# An antibody Fv against a heavy-metal-associated domain

An aspartate near the end of a helix stood out at this binding site, its side chain hydrogen-bonded to the backbone of the antibody's CDR-H2 loop. It belonged to the target, a heavy-metal-associated domain-containing protein from Rhodospirillales. Nothing was measured experimentally: all structures and binding effects here were computational predictions.

Target sequence: MLNLKVEGINCGGCVSSIKKALAVAAPGAEVAVDIPTGAVKVTGAADRGKVVAAIEDAGYDVTGGVA

Starting Fv: VH: EVQLLESGGGLVQPGGSLRLSCAASGFTSGKGPMSWVRQAPGKGLEWVSAILSLVGITYYADSVKGRFTISRDNSKNTLYLQMNSLRAEDTAVYYCAKFSNSRPEFTFWGQGTLVTVSS VL: DIQMTQSPSSLSASVGDRVTITCRASQSISSALNWYQQKPGKAPKLLIYAANKLQSGVPSRFSGSGSGTDFTLTISSLQPEDFATYYCQQSYDMSRTFGQGTKVEIK

Numbering is sequential along each chain, not by an antibody scheme. Binder residues are labelled heavy-chain or light-chain, and unlabelled residues are the target's.

## The cysteine region and the helix end

The first step paired heavy-chain S53V with light-chain S30D. Heavy-chain Ser53 had hydrogen-bonded to Asp57 through its backbone, while light-chain Ser30 in CDR-L1 only grazed Asn10. Where these substitutions were made, predicted affinity climbed, and both were kept. The valine preserved the backbone bond, and the aspartate lay against Cys11 and hydrogen-bonded to the Gly12 backbone. Carboxylates suit the exposed amides at the start of a helix, a plausible reason for the gain, although neither substitution was tried alone.

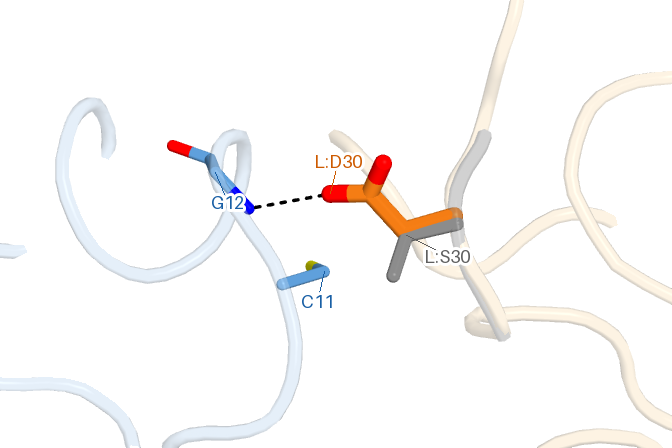
Light-chain S30D near Cys11 and Gly12, with the old binder laid onto the new pose, the old side chain gray, the new one orange and target residues blue. Only one of the repeated predictions is pictured each time, with dashes for its possible hydrogen bonds; only those that persist from model to model count as bonds in the text.

Heavy-chain S100D replaced a CDR-H3 serine that brushed Gly59. This variant, set against the best design so far, was predicted to be a far weaker binder and was dropped. The aspartate also scarcely reached Gly59, and heavy-chain Ser102 lost its packing against Asp61. Extra negative charge may have been unwelcome near Glu56, Asp57 and Asp61.

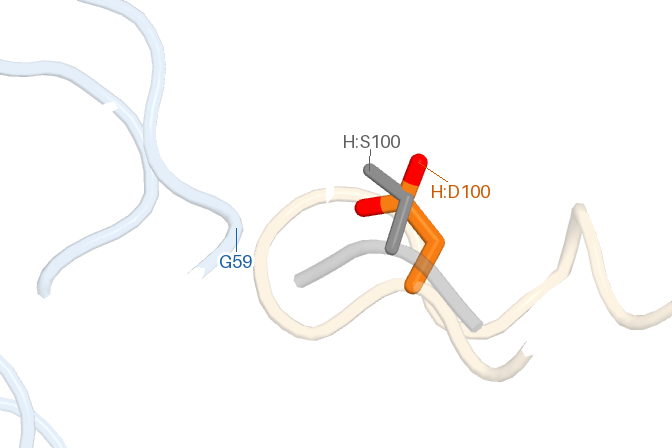
Heavy-chain S100D beside Gly59.

Next came heavy-chain G32S with light-chain S31N. The CDR-H1 glycine had shared a backbone hydrogen bond with Glu56, while the light-chain serine had no steady partner. Predicted binding deteriorated, and neither was kept. The new residues only skimmed Asp57 and Asn10, respectively. The Glu56 bond disappeared, as did those from heavy-chain Asn101 to Gly59 and Tyr60. Glycine may have allowed a backbone shape that larger residues disfavor.

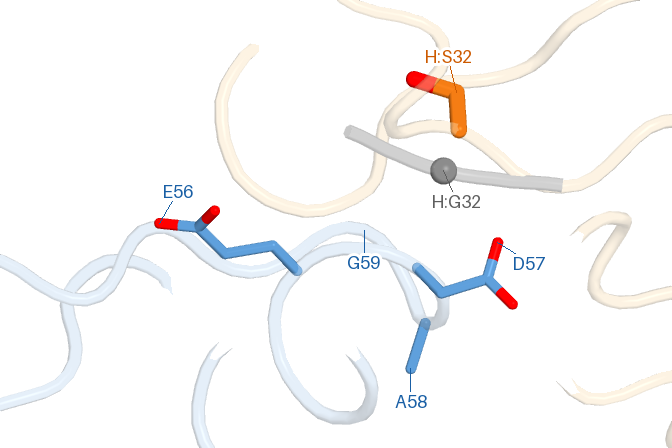
Heavy-chain G32S with Glu56, Asp57, Ala58 and Gly59.

## The helical face and its acidic border

Heavy-chain L52H and light-chain M94Y replaced two residues resting on Ala58, the leucine also touching Asp57. Under these substitutions, modelled affinity moved downward, and both were discarded. The histidine kept only Ala58, the tyrosine shifted to Ser17, and light-chain Asp30 lost its Gly12 bond. Aliphatic side chains probably fitted better around the small alanine, though either substitution could have been responsible.

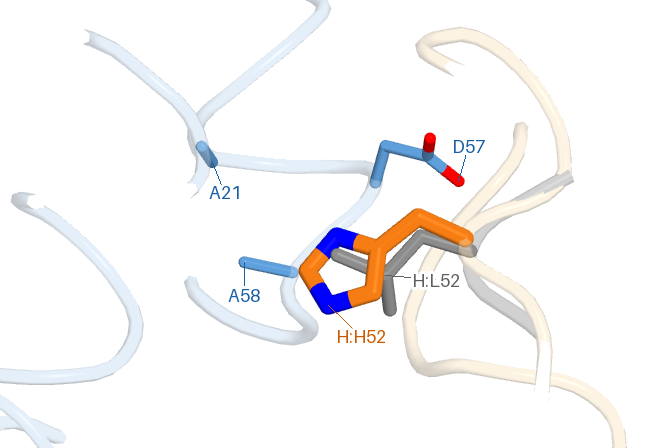
Heavy-chain L52H near Ala21, Asp57 and Ala58.

Heavy-chain I57M changed a CDR-H2 isoleucine lying across Lys20 and Val24. For this binder, it was predicted to hinder binding, so isoleucine stayed. Methionine touched the same two residues, leaving the result unexplained by contacts. Its more flexible chain may have cost more to hold in place.

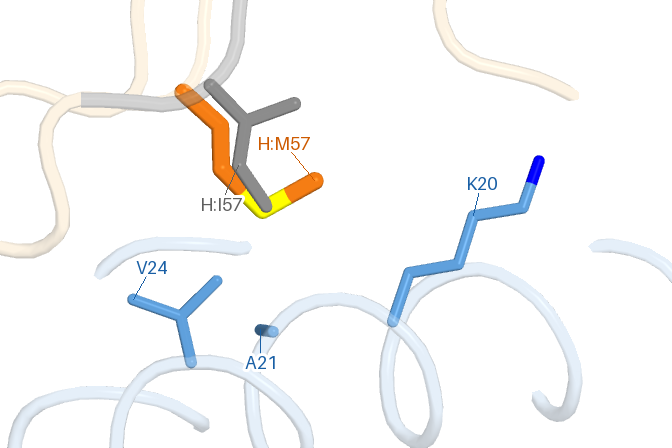
Heavy-chain I57M beside Lys20, Ala21 and Val24.

The following step combined heavy-chain R103K with light-chain S31N. The CDR-H3 arginine had formed a salt bridge with Asp61, and the serine had no lasting contact. With this pair, the modelled binder held the target less firmly, and both were set aside. Lysine kept the bridge and asparagine grazed Asn10, but heavy-chain Asn101 lost its backbone bond with Gly59, and heavy-chain Ser102 its packing against Asp61. CDR-H3 may have sat less snugly, through either substitution.

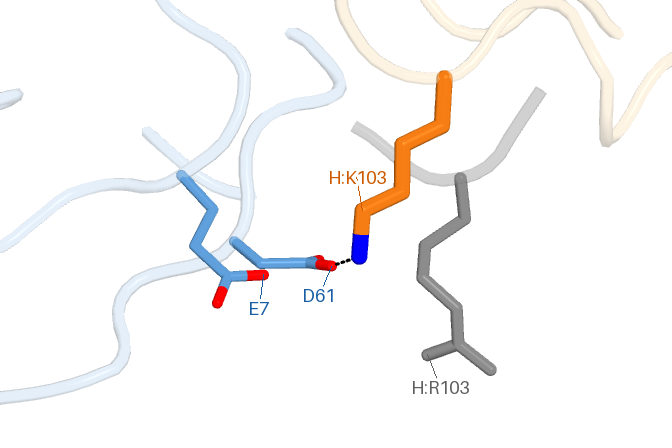
Heavy-chain R103K with Glu7 and Asp61.

Heavy-chain V55L lengthened a CDR-H2 residue that touched Val24 and Ala54 and bonded to Asp57 through its backbone. Where leucine was introduced, predicted affinity slipped, so valine remained. Leucine retained Ala54 and Asp57 but traded Val24 for Ala21, suggesting that the shorter side chain better fitted the space between the helices.

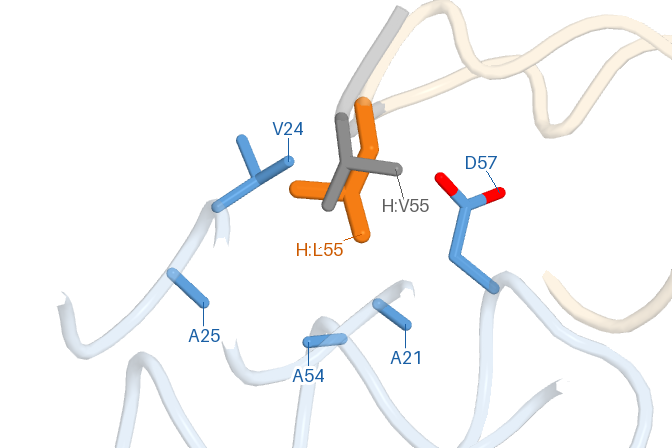
Heavy-chain V55L among Ala21, Val24, Ala54 and Asp57.

## The heavy-chain loops around Glu56 and Asp61

Heavy-chain K31F came with heavy-chain S102T. In the current model, the CDR-H1 lysine formed a salt bridge with Asp61. The CDR-H3 serine touched Tyr60 and Asp61 and bonded to Gly59 through both backbone and side chain. Set against the best design so far, the variant was a weaker predicted binder and was dropped. Phenylalanine hardly reached Glu56 and Gly59, while threonine gained Gly8 but lost Asp61 and the backbone-to-backbone bond. The losses at either position could have mattered.

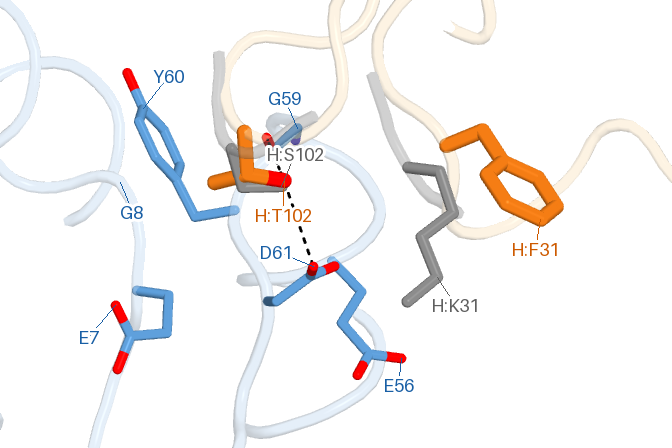
Heavy-chain S102T and K31F with Gly8, Glu56, Gly59, Tyr60 and Asp61.

Heavy-chain R103K then returned alongside heavy-chain F106R. The old arginine had paired with Asp61, and the phenylalanine, also in CDR-H3, had no steady target contact. Predicted binding after these substitutions improved, and both were carried forward. Lysine maintained the salt bridge, the new arginine found no consistent partner, and heavy-chain Ser102 gained a hydrogen bond to Asp61. Added positive charge may have complemented this acidic surface, but the individual contributions were not separated.

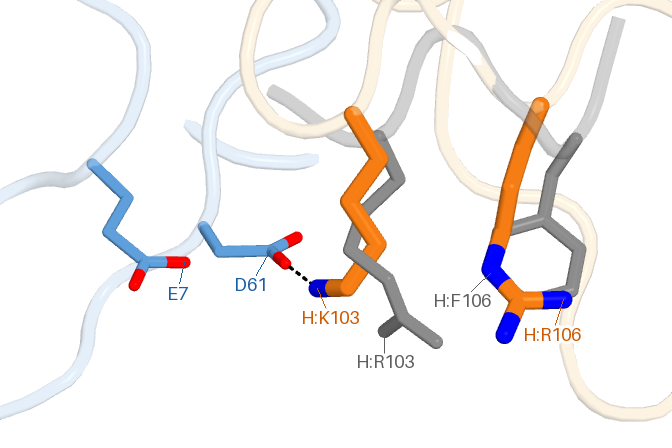
Heavy-chain R103K and F106R with Glu7 and Asp61.

Heavy-chain G32R and L52F replaced the glycine bonded to Glu56 and the leucine against Asp57 and Ala58. Under this pair, computed affinity moved sharply downward, and neither was retained. Arginine only brushed Glu56 and Asp57, and phenylalanine met Ala21 and Ala58. Light-chain Met94 lost Ala58, and light-chain Asp30 lost its Gly12 bond. Extra bulk at either position may have shifted the whole binder.

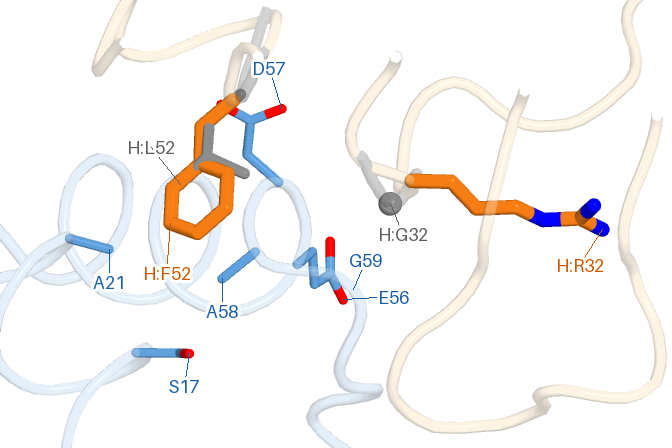
Heavy-chain L52F and G32R near Ala21, Glu56, Asp57 and Ala58.

Heavy-chain K31W removed a lysine that by then lay against Glu56 in a salt bridge. For this binder, the substitution was predicted to help binding, and it was kept. Tryptophan made no steady target contact. Elsewhere, heavy-chain Pro33 gained Gly59, heavy-chain Leu54 gained Ala53, and heavy-chain Ser102 exchanged its Gly59 bonds for one to the Asp61 backbone. The benefit was probably indirect, through loop positioning. The earlier phenylalanine had come with a second substitution, so it offered no clean comparison.

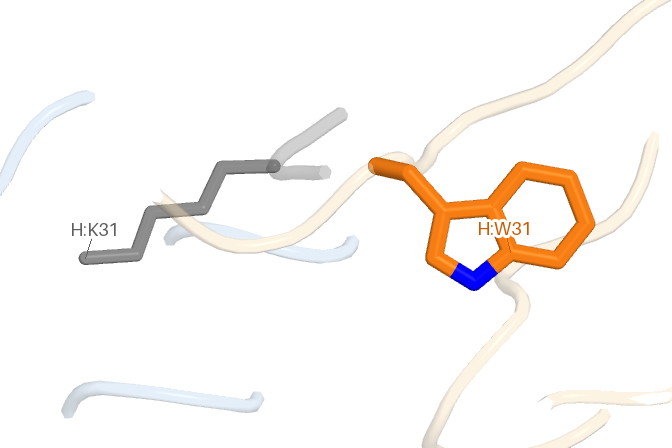
Heavy-chain K31W, with the old binder laid onto the new pose and no target residue close enough to draw.

## CDR-H2 across the helices

Heavy-chain I57N placed a polar amide where isoleucine had covered Lys20 and Val24. With it, the modelled binder held the target far less firmly, and it was rejected. Asparagine made only glancing contact with both, and the newly gained Gly59 and Ala53 packing vanished. Together with the methionine result, this suggested that nonpolar surface mattered most here, with shape also contributing.

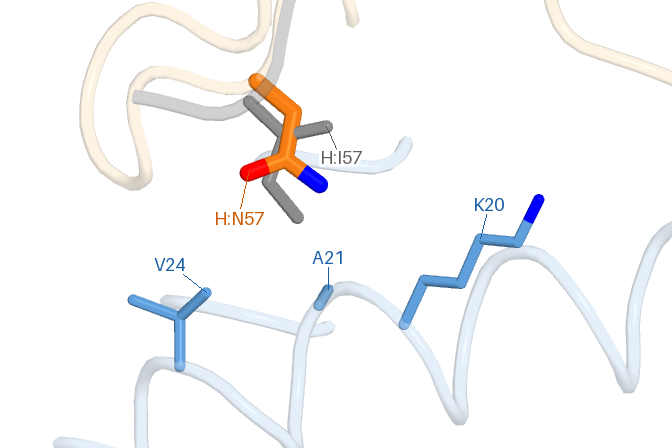
Heavy-chain I57N beside Lys20, Ala21 and Val24.

Heavy-chain L54N and K103H followed. The leucine had touched Ala53 and Asp57, and the lysine had formed a salt bridge with Glu7 while leaning on Asp61. Where both were replaced, predicted affinity fell steeply, and the pair was discarded. Asparagine kept Asp57 but lost Ala53. Histidine hydrogen-bonded to Asp61, but the Glu7 bridge disappeared, along with one that heavy-chain Arg106 had by then formed with Asp61. Reduced nonpolar contact and reduced positive charge were both plausible causes.

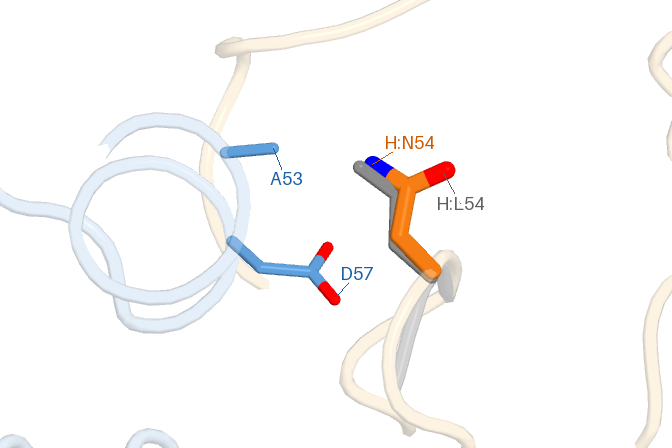
Heavy-chain L54N with Ala53 and Asp57.

## Around Asn10 and the cysteines

Light-chain D30M replaced the aspartate that touched Cys11 and bonded to the Gly12 backbone. Against the best design so far, this variant was a much weaker predicted binder, so aspartate stayed. Methionine rested on Asn10 and Cys11 without that bond, and light-chain Tyr92 lost its own to the Gly13 backbone. Packing apparently could not replace polar recognition of the helix's first turn.

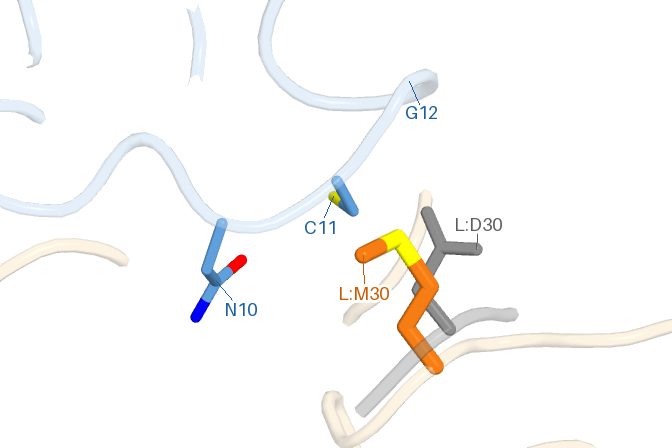
Light-chain D30M near Asn10, Cys11 and Gly12.

Heavy-chain N101H was paired with heavy-chain E105G in CDR-H3. The asparagine had lain against Tyr60 and hydrogen-bonded to it and Gly59, while the glutamate had no stable contact. Predicted binding improved, and both were kept. Histidine gave up the Tyr60 hydrogen bond but retained the other contacts, reached Cys14, and bonded to Asn10 and the Gly8 backbone. Glycine stayed clear of the target, and heavy-chain Ser102 regained its backbone bond with Gly59. The ring's wider reach, the removal of a negative charge, or both may have helped.

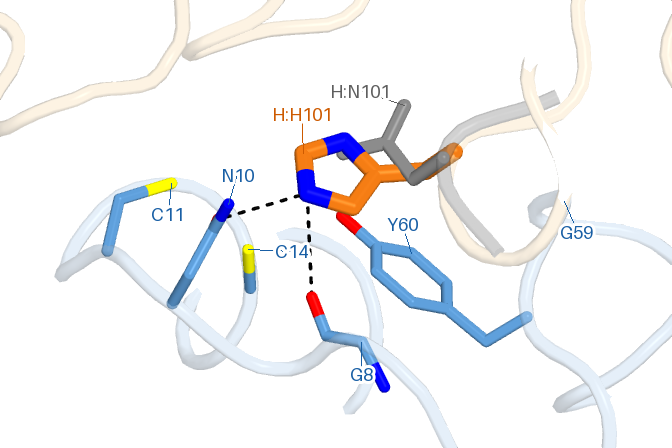
Heavy-chain N101H among Gly8, Asn10, Cys14, Gly59 and Tyr60.

## The whole interface

The best design overall carried heavy-chain K31W, S53V, N101H, R103K, E105G and F106R, plus light-chain S30D. It was predicted to bind far better than the starting Fv, with a confidently modelled interface.

Final Fv: VH: EVQLLESGGGLVQPGGSLRLSCAASGFTSGWGPMSWVRQAPGKGLEWVSAILVLVGITYYADSVKGRFTISRDNSKNTLYLQMNSLRAEDTAVYYCAKFSHSKPGRTFWGQGTLVTVSS VL: DIQMTQSPSSLSASVGDRVTITCRASQSIDSALNWYQQKPGKAPKLLIYAANKLQSGVPSRFSGSGSGTDFTLTISSLQPEDFATYYCQQSYDMSRTFGQGTKVEIK

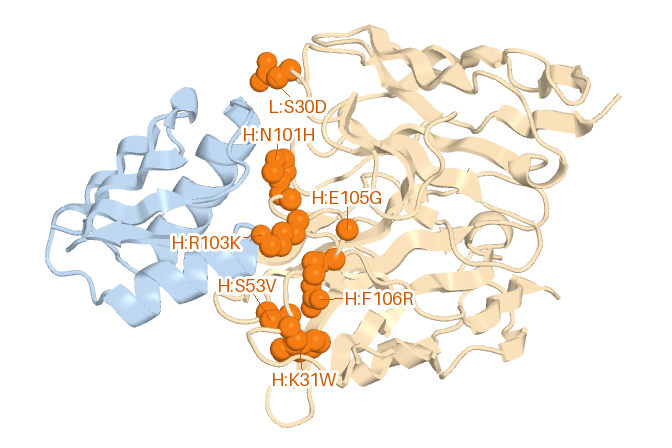
The final complex, with the target pale blue, the binder pale orange and side chains that differ from the start shown as orange spheres.

On the helices, the predictions favored aliphatic side chains of closely matched size: heavy-chain Leu52, Leu54, Val55 and Ile57, with the CDR-H2 backbone holding Asp57, and heavy-chain Pro33 and light-chain Met94 covering Ala58. Along Glu7 and Asp61, they favored a more positive CDR-H3, with heavy-chain Lys103 bridging both acids beside the hydrogen-bonding heavy-chain His101 and Ser102. Near Cys11, they favored backbone-binding polar groups from light-chain Asp30 and Tyr92. In CDR-H1, heavy-chain Trp31 and Gly32 were preferred.

The predictions argued most directly against an acid at heavy-chain position 100, a polar or more flexible replacement for heavy-chain Ile57, a longer one for heavy-chain Val55, and loss of the light-chain Asp30 carboxylate. Larger residues at heavy-chain position 32 and rings at heavy-chain position 52 also looked unfavorable, though they were tried only in pairs.